# Antibody recognition of UPF0434 protein C7450_105185

The site on UPF0434 protein C7450_105185, from Pseudomonadota, mixes acidic and basic side chains with hydrophobic ones across helices, strands and loops. An antibody covering such a surface has to bury nonpolar atoms while compensating polar groups for the water they lose.

Target sequence: MTNEPTSPANPASDEPSVAEGTRVDPKLLEILVCPLTKANLEYDAARQELISRPAKLAYPIRDGIPIMLPEEARSIE

Starting antibody Fv: VH: QVQLVQSGAEVKKPGASVKVSCKAFGYTSTLSGSHWVRQAPGQGLEWVGWIDLYDGKTRYAQKFQGRVTMTRDTSISTAYMELSRLRSDDTAVYYCARTDKGTSYFAFPYWGQGTMVTVSS VL: DIQMTQSPSSVSASVGDRVTIACQASQSVSSYLNWYQQRPGKAPQLLIYKASNLHSGVPSRFSGSGSGTDFTLTINSLQPEDFATYYCQQGLILPATFGGGTKLEIK

This is the structural model for those sequences.
């Protein structure tokens, strides 16, 4: 019923907004666990990361999408 | 016992720049950064930006992008915020604030005492 | 950005009264909502984190509730030191955004 037309890409929009467009779904923050340890994760909003203390890994959140792959994670000491 | 101590009040003319410092004492968290929040006289709180204290990555509120620069000197546990091209509506108290290690939320348990920046001709 | 709306903007109350302060987010923040107290001339101080958890050292007369978009701070049996301005803040995404504040004045 409500098919929204897709607009062409805005040709003048070449400034990424650091503060906008990075919204993670809060339901994901509540259900996701570390794929290696199955432990609960800590959410770091400033770094946009999900931290597994037992695995010593910080999984990135890119454009609001958690990347729950150990090979993509930042090692934390 | 964590304390954040900021540099003293500043009076500036429009068009100038100001650099505010925030030195941390007793702070042990390795996963937090230094946030900056301002408050114009009689007004509410407005987030300015953040700097990661270990790698120097920054994120700024859109309205300050291009005018604010945040830096740090880890050898003296100090973060800095510099705001350029000042105008009268930049008059505010500028606070540094920090999160705590191990929290799964974005709250500020630690605040500096504030630095009044007055911009007037 | 997530806009935070507080009500009322001010309230007059007496010592011993019970006061409630409302905070509404423009979109869901789940339970990622924090409350601060700011006394005149002082920096804000964290009272409540993640909707309902008291920060260390905060008296039990303070409580928080809510989830999603609607949140409440309650102060039971007001004390003289509670006359201050209160702010909510969403803690889900950057930029951190604050409510406009509620000034609690002695009647």
């Amino acid at each position: 019923m409500t098919n929204e037309p897709t607009s062409p890409a805005n040709p003048a929009s070449d400034e990424p907004s650091v503060a906008e467009g990075t919204r993670v779904d809060p339901k994901l923050l509540e259900i996701l666990v570390c794929p290696l340890t199955k432990a609960n994760l800590e959410y770091d909003a400033a770094r946009q990361e999900l931290i597994s203390r037992p695995a010593k890994l910080a999984y990135p959140i890119r454009d609001g999408i958690p990347i729950m792959l150990p090979e993509e994670a930042r090692s934390i000491e | 016992q964590v304390q954040l101590v900021q540099s003293g009040a500043e009076v500036k003319k429009p068009g100038a720049s100001v650099k505010v410092s925030c030195k941390a004492f007793g702070y042990t968290s390795t996963l937090s950064g230094s946030h900056w929040v301002r408050q114009a006289p009689g007004q509410g709180l407005e987030w300015v930006g953040w700097i990661d204290l270990y790698d120097g990555k920054t994120r700024y509120a859109q309205k300050f992008q291009g005018r604010v620069t945040m830096t740090r000197d880890t050898s003296i546990s100090t973060a800095y915020m510099e705001l350029s091209r000042l105008r009268s509506d930049d008059t505010a108290v500028y606070y540094c604030a920090r999160t705590d290690k191990g929290t799964s939320y974005f709250a500020f348990p630690y605040w500096g005492q504030g630095t009044m920046v007055t911009v007037s001709s | 950005d997530i806009q935070m709306t507080q009500s009322p903007s001010s309230v007059s109350a007496s010592v011993g009264d019970r006061v409630t302060i409302a905070c509404q987010a423009s979109q869901s923040v789940s339970s990622y909502l924090n409350w601060y107290q700011q006394r005149p001339g002082k920096a804000p101080q964290l009272l409540i984190y993640k909707a309902s958890n008291l920060h260390s050292g905060v008296p039990s007369r303070f409580s928080g509730s809510g989830s999603g978009t609607d949140f409440t701070l309650t102060i039971n049996s007001l004390q003289p030191e509670d006359f201050a301005t209160y702010y909510c803040q969403q803690g889900l995404i950057l930029p951190a955004t604050f409510g406009g504040g509620t000034k609690l004045e002695i009647k």

All structures and outcomes here were computed, so the comparisons reflect predicted interface quality and not measured affinity. Residues are numbered sequentially along each chain. Each candidate was made from, and compared with, the best design up to that point, called the working design.

## 1. Heavy-chain L31I

Heavy-chain L31I left predicted binding about the same and was not kept. In CDR-H1, the leucine had rested against target R53 and made a backbone hydrogen bond to target R47. Isoleucine only grazed R47. The antibody also moved, relieving a like-charge approach between light-chain D1 and target E20, which may have offset the losses.

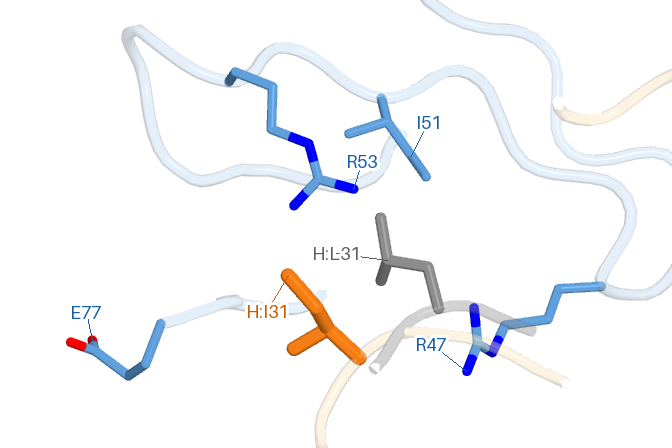
Heavy-chain L31I, with the old side chain gray, the new one orange, and target R47, I51, R53 and E77 blue. Throughout, dashed lines are the polar contacts of just the one model drawn; the description keeps to bonds found in a majority of the models.

## 2. Light-chain P95I

Predicted binding was weaker with light-chain P95I, so proline stayed. This CDR-L3 residue had no consistent target contact, yet the variant could not be placed reliably. Proline restricts the backbone and may have helped shape the loop.

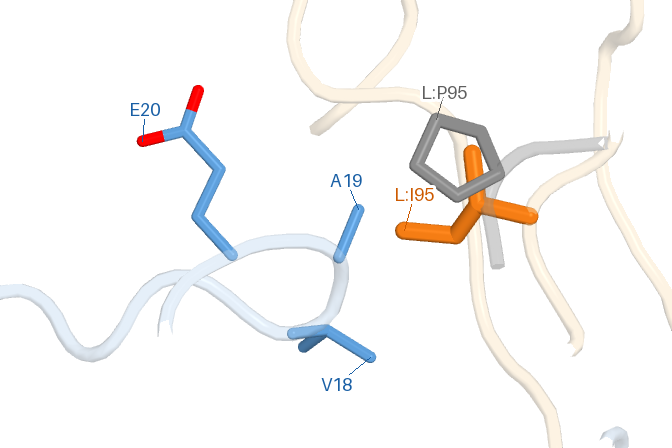
Light-chain P95I, overlaid on the earlier pose, with target V18, A19 and E20.

## 3. Light-chain L92V

Light-chain L92V weakened the modelled interaction and was dropped. The CDR-L3 leucine had lain against target P26 and formed a backbone hydrogen bond to target Y43. With valine the binding orientation was uncertain, perhaps because the shorter, beta-branched side chain reached P26 less well.

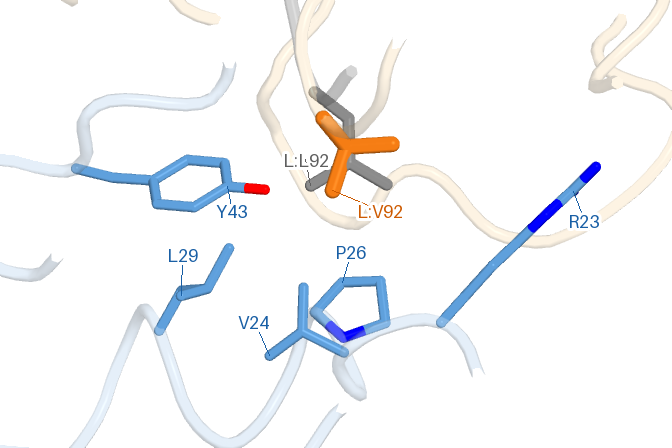
Light-chain L92V with target R23, V24, P26, L29 and Y43.

## 4. Heavy-chain S32Q and W50Y

Together, heavy-chain S32Q and W50Y gave weaker predicted binding, and neither was kept. Heavy-chain S32 had only brushed target R47, whereas W50 in CDR-H2 had covered target A46 and R47. No dependable placement emerged. Losing the broad indole ring was a plausible cause, but the glutamine could also have contributed.

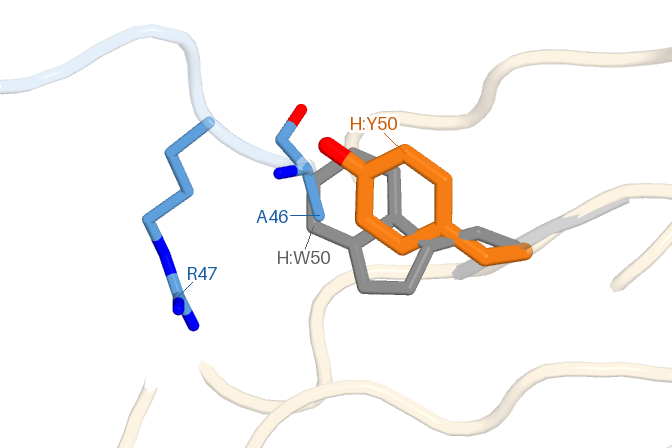
Heavy-chain W50Y, overlaid on the earlier pose, with target A46 and R47.

## 5. Light-chain P95L

The modelled interaction got weaker with light-chain P95L, which was set aside. Like isoleucine, leucine left the docking uncertain although proline had no regular contact to lose. This again suggested a structural role for the ring.

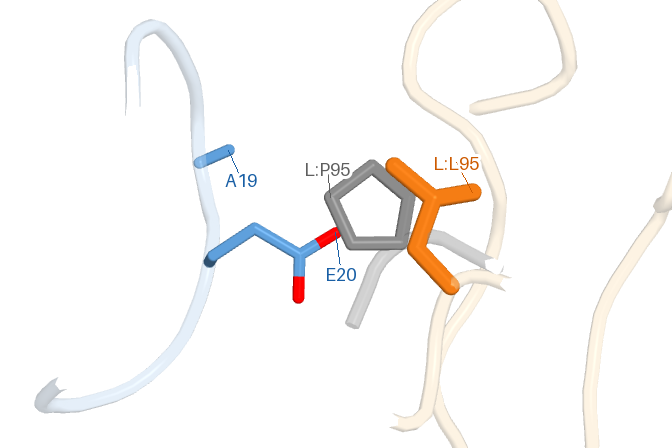
Light-chain P95L with target A19 and E20.

## 6. Light-chain G91F

Light-chain G91F made predicted binding stronger and entered the working design. Glycine had offered no lasting contact from CDR-L3, while phenylalanine lay over target A45 and A46, whose methyl groups probably suited its nonpolar ring. Heavy-chain Y105 also gained contacts with target D44 and I51 and a hydrogen bond to target R53.

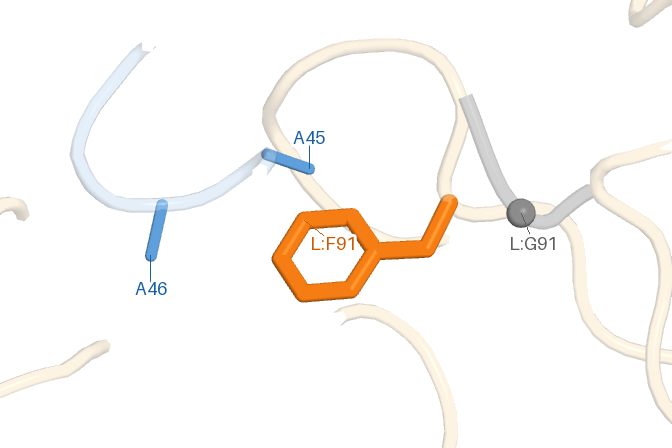
Light-chain G91F with target A45 and A46.

## 7. Light-chain Y32M and L94T

With light-chain Y32M and L94T, predicted binding hardly changed, and the pair was not adopted. In CDR-L1, methionine preserved tyrosine's contacts with target L29 and Y43 but lost its hydrogen bond to target E30, which bonded to light-chain S30 instead. Light-chain position 94 made only glancing contacts with either side chain. The antibody settled differently, and heavy-chain K101 stopped leaning on target R53.

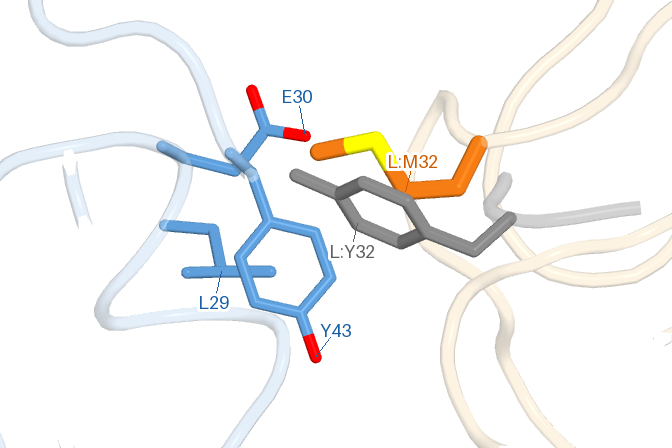
Light-chain Y32M with target L29, E30 and Y43.

## 8. Light-chain I93S

Light-chain I93S made little difference to the modelled interaction, so isoleucine remained. It had only skimmed target T22, whereas serine touched and hydrogen-bonded to target R23. Light-chain S30 also bonded to target E30. The contacts did not explain the lack of benefit.

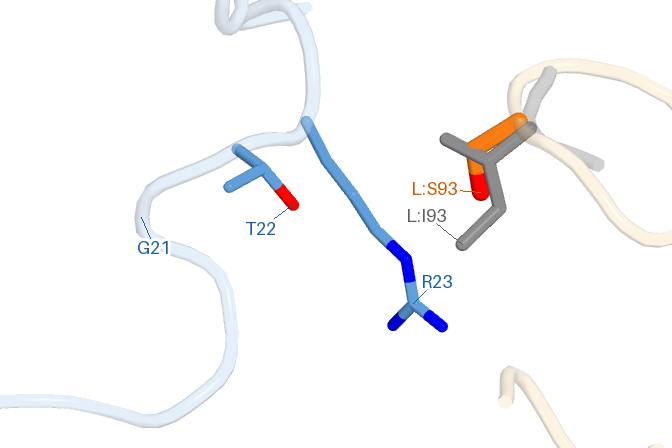
Light-chain I93S with target G21, T22 and R23.

## 9. Heavy-chain L31I and light-chain P95D

Combining heavy-chain L31I with light-chain P95D weakened predicted binding, and both were discarded. In the working design, heavy-chain L31 now met target I51 and I76, contacts that isoleucine lost. Neither residue at light-chain position 95 engaged the target consistently. As the antibody moved, light-chain S28 gained a backbone hydrogen bond to target R23, and heavy-chain R59 lost its bond to the backbone of target A46. The result fitted the other proline replacements, although neither change was isolated here.

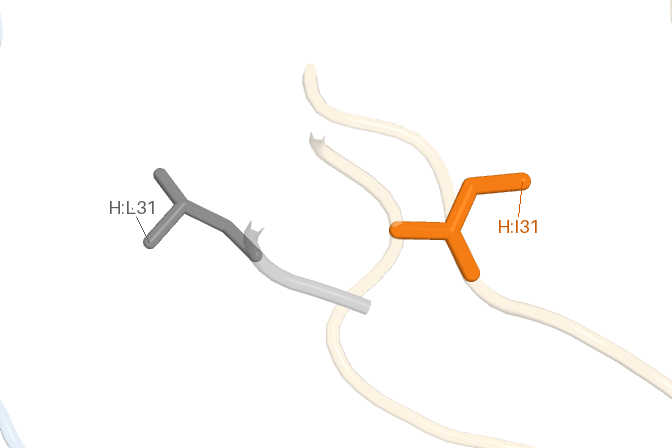
Heavy-chain L31I, with the old binder overlaid on the new pose and no target residue near enough to draw.

## 10. Heavy-chain F106N

Predicted binding became much stronger with heavy-chain F106N, which was carried forward. The CDR-H3 phenylalanine had made only marginal contact with target Y43 and A45. Asparagine hydrogen-bonded to the backbone of both. Its amide can donate and accept hydrogen bonds, and probably satisfied backbone groups along this strand and loop that a phenyl ring could not. Target E30 also switched hydrogen-bond partners from light-chain Y32 to S30.

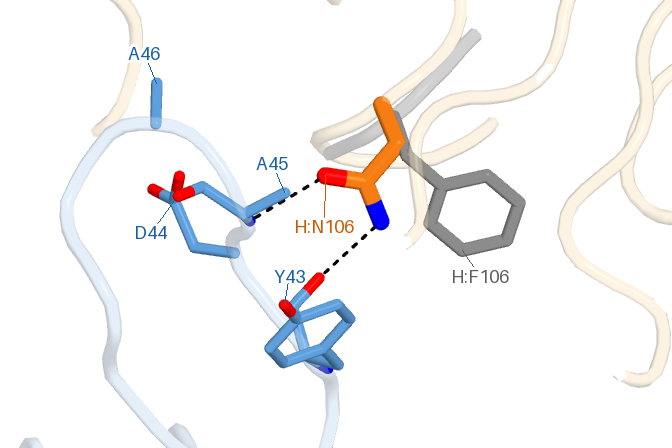
Heavy-chain F106N with target Y43, D44, A45 and A46.

## 11. Heavy-chain Y105I and N106A

Heavy-chain Y105I with N106A made the modelled interaction much weaker, and the working design stood. Tyrosine had spanned target E42, D44 and I51, while isoleucine met E42, Y43 and D44. Alanine lost asparagine's bonds to the target backbone and scarcely reached Y43. In the altered orientation, heavy-chain L31 met target I51 and light-chain F91 left target A46. The missing amide probably mattered, though its share could not be separated.

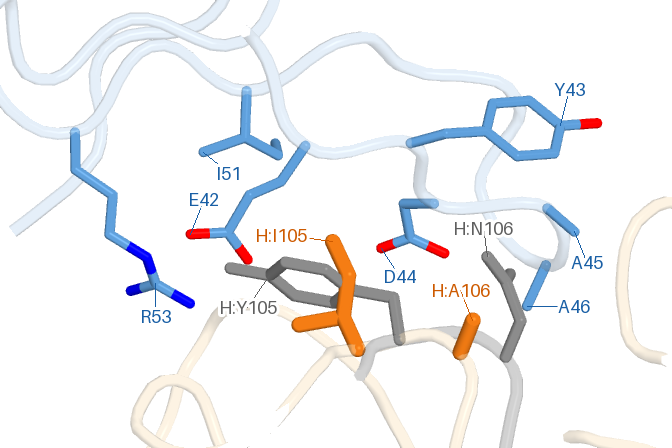
Heavy-chain Y105I and N106A with target E42 through A46, I51 and R53.

## 12. Heavy-chain K101S and light-chain I93A

The modelled interaction got stronger with heavy-chain K101S and light-chain I93A, and both joined the working design. In CDR-H3, serine retained lysine's backbone hydrogen bond to target R53 but no longer lay against that residue. Alanine contacted target R23, where isoleucine had by now no stable partner. Removing a positive charge beside R53, fitting closer to R23, or both could have helped.

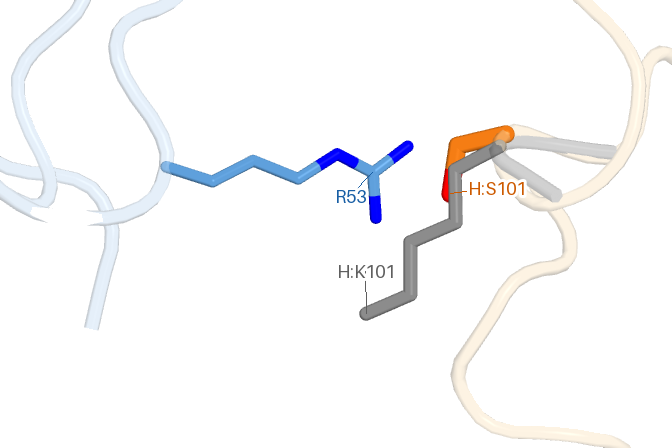
Heavy-chain K101S with target R53.

## 13. Light-chain Y32L

Light-chain Y32L left predicted binding essentially unchanged and was not retained. Leucine kept the contact with target Y43 and lost that with target L29. Alongside the methionine candidate, this suggested that an aromatic ring was optional here.

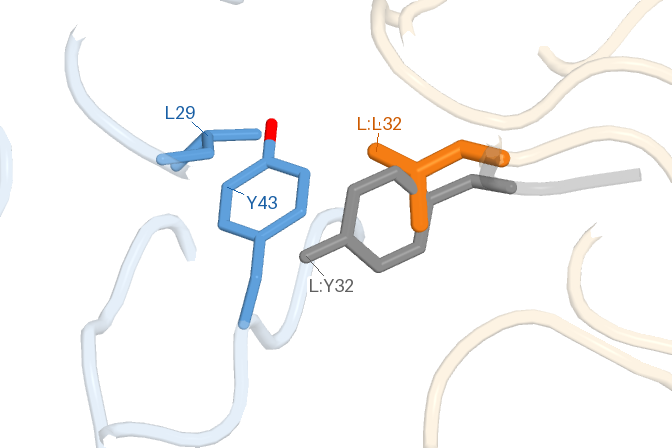
Light-chain Y32L with target L29 and Y43.

## 14. Heavy-chain D52Y and light-chain A93Q

With heavy-chain D52Y and light-chain A93Q, predicted binding was much weaker, and the candidate was dropped. The CDR-H2 aspartate had formed a salt bridge with target R47. In a rearranged complex, tyrosine lay against target R47 and R74 and hydrogen-bonded to R74, while glutamine kept alanine's contact with target R23. The lost charge pair was the likelier cause, though it was not isolated.

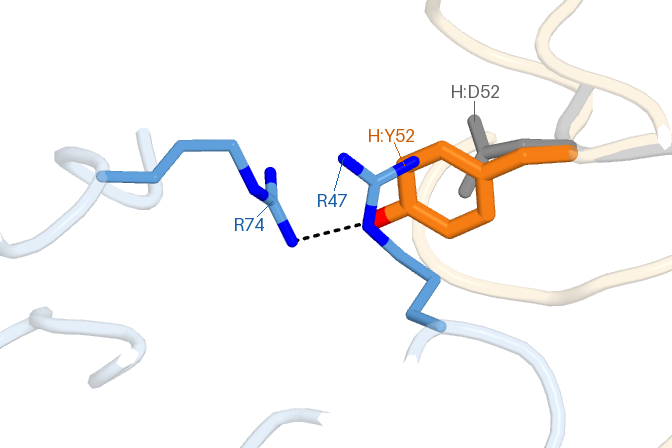
Heavy-chain D52Y with target R47 and R74, the old binder overlaid on the new pose.

## 15. Heavy-chain S101P

The modelled interaction held about level with heavy-chain S101P, so serine stayed. Both residues made the backbone hydrogen bond to target R53, suggesting that serine's hydroxyl was dispensable.

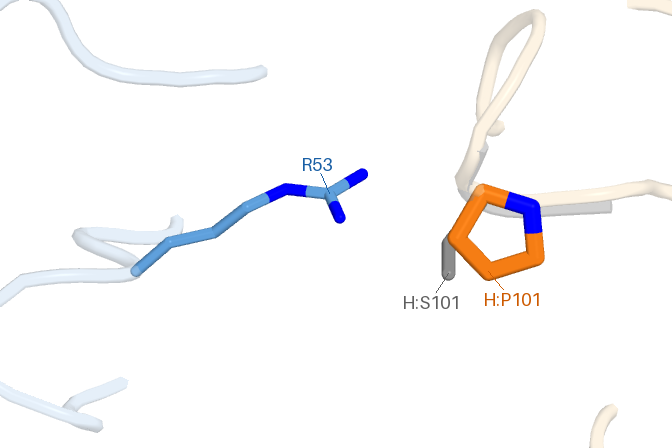
Heavy-chain S101P with target R53, the old binder overlaid on the new pose.

## 16. Heavy-chain D52K

Heavy-chain D52K gave much weaker predicted binding and was rejected. It removed the aspartate paired with target R47, and no trustworthy placement was found. Lysine would probably turn that attraction into repulsion, supporting a preference for an acid here.

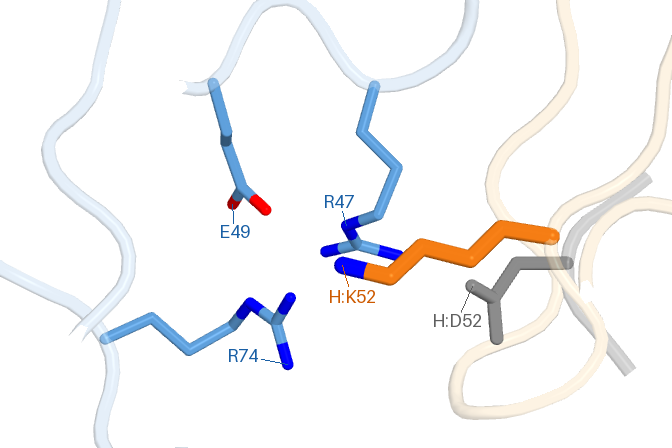
Heavy-chain D52K, overlaid on the earlier pose, with target R47, E49 and R74.

## 17. Heavy-chain R59H and N106Q

Heavy-chain R59H and N106Q together greatly weakened the modelled interaction and were not kept. The CDR-H2 arginine had hydrogen-bonded to the backbone of target A46 and R47, whereas the shorter histidine only grazed A46. Glutamine touched target Y43 and A45 but kept only the bond to Y43's backbone, perhaps because its extra methylene misplaced the amide. The antibody repositioned, with heavy-chain L31 and S32 gaining backbone hydrogen bonds to target R47 and heavy-chain D55 losing its salt bridge there. Either replacement could have driven the decline.

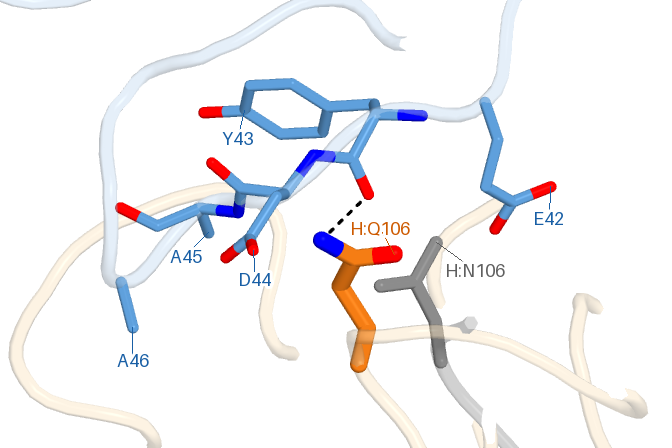
Heavy-chain N106Q with target E42 through A46.

## 18. Heavy-chain D52W and light-chain A93K

Heavy-chain D52W plus light-chain A93K made predicted binding much weaker, leaving the working design in place. Aspartate had paired with target R47 and alanine had touched target R23, but the variant's orientation was too uncertain to assign contacts. Bulk in place of the acid, a positive charge near R23, or both may have been responsible.

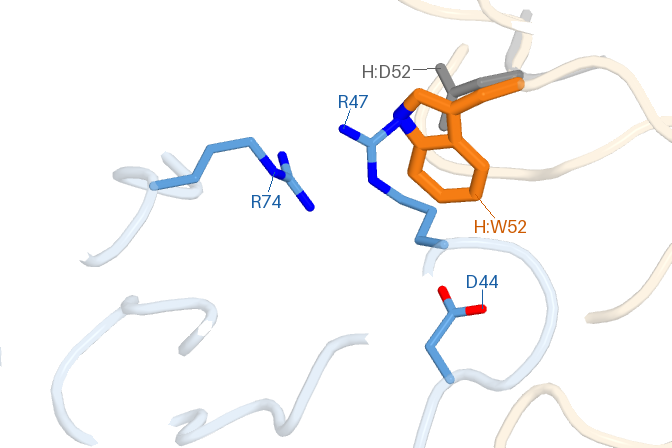
Heavy-chain D52W, overlaid on the earlier pose, with target D44, R47 and R74.

## The resulting design and the target's preferences

Candidate 12 was the best overall, with much stronger predicted binding than the start and a confidently modelled interface. It carried heavy-chain K101S and F106N and light-chain G91F and I93A.

Final sequence: VH: QVQLVQSGAEVKKPGASVKVSCKAFGYTSTLSGSHWVRQAPGQGLEWVGWIDLYDGKTRYAQKFQGRVTMTRDTSISTAYMELSRLRSDDTAVYYCARTDSGTSYNAFPYWGQGTMVTVSS VL: DIQMTQSPSSVSASVGDRVTIACQASQSVSSYLNWYQQRPGKAPQLLIYKASNLHSGVPSRFSGSGSGTDFTLTINSLQPEDFATYYCQQFLALPATFGGGTKLEIK

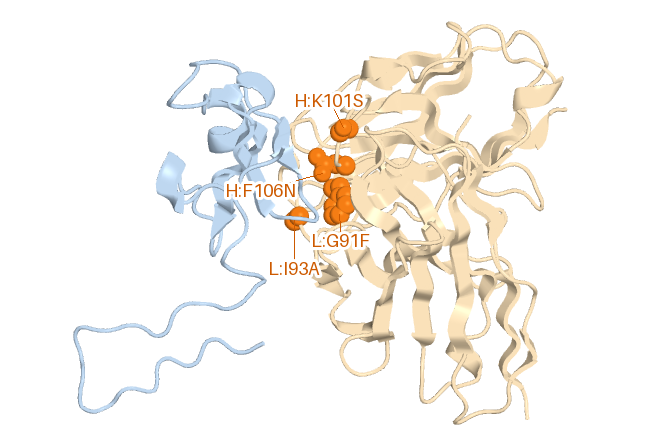
The final complex, with the target pale blue, the binder pale orange, and side chains differing from the start as orange spheres.

The predictions favored an interface centered on target Y43 through R47. The clearest preferences were a short amide at heavy-chain 106 for the target backbone, an aromatic ring at light-chain 91 over target A45 and A46, and an acid at heavy-chain 52 for target R47. Heavy-chain W50, D55, R59 and Y105 surrounded these contacts, although their individual contributions were not isolated. Leucine was preferred to valine at light-chain 92, beside target P26.

Small residues at heavy-chain 101 and light-chain 93 were favored as a pair, while light-chain 32 tolerated other sizeable hydrophobic side chains. The predictions argued against replacing light-chain P95 or reversing the charge at heavy-chain 52. They also disfavored the combinations that put an aromatic ring at heavy-chain 52 or removed or lengthened the amide side chain at heavy-chain 106.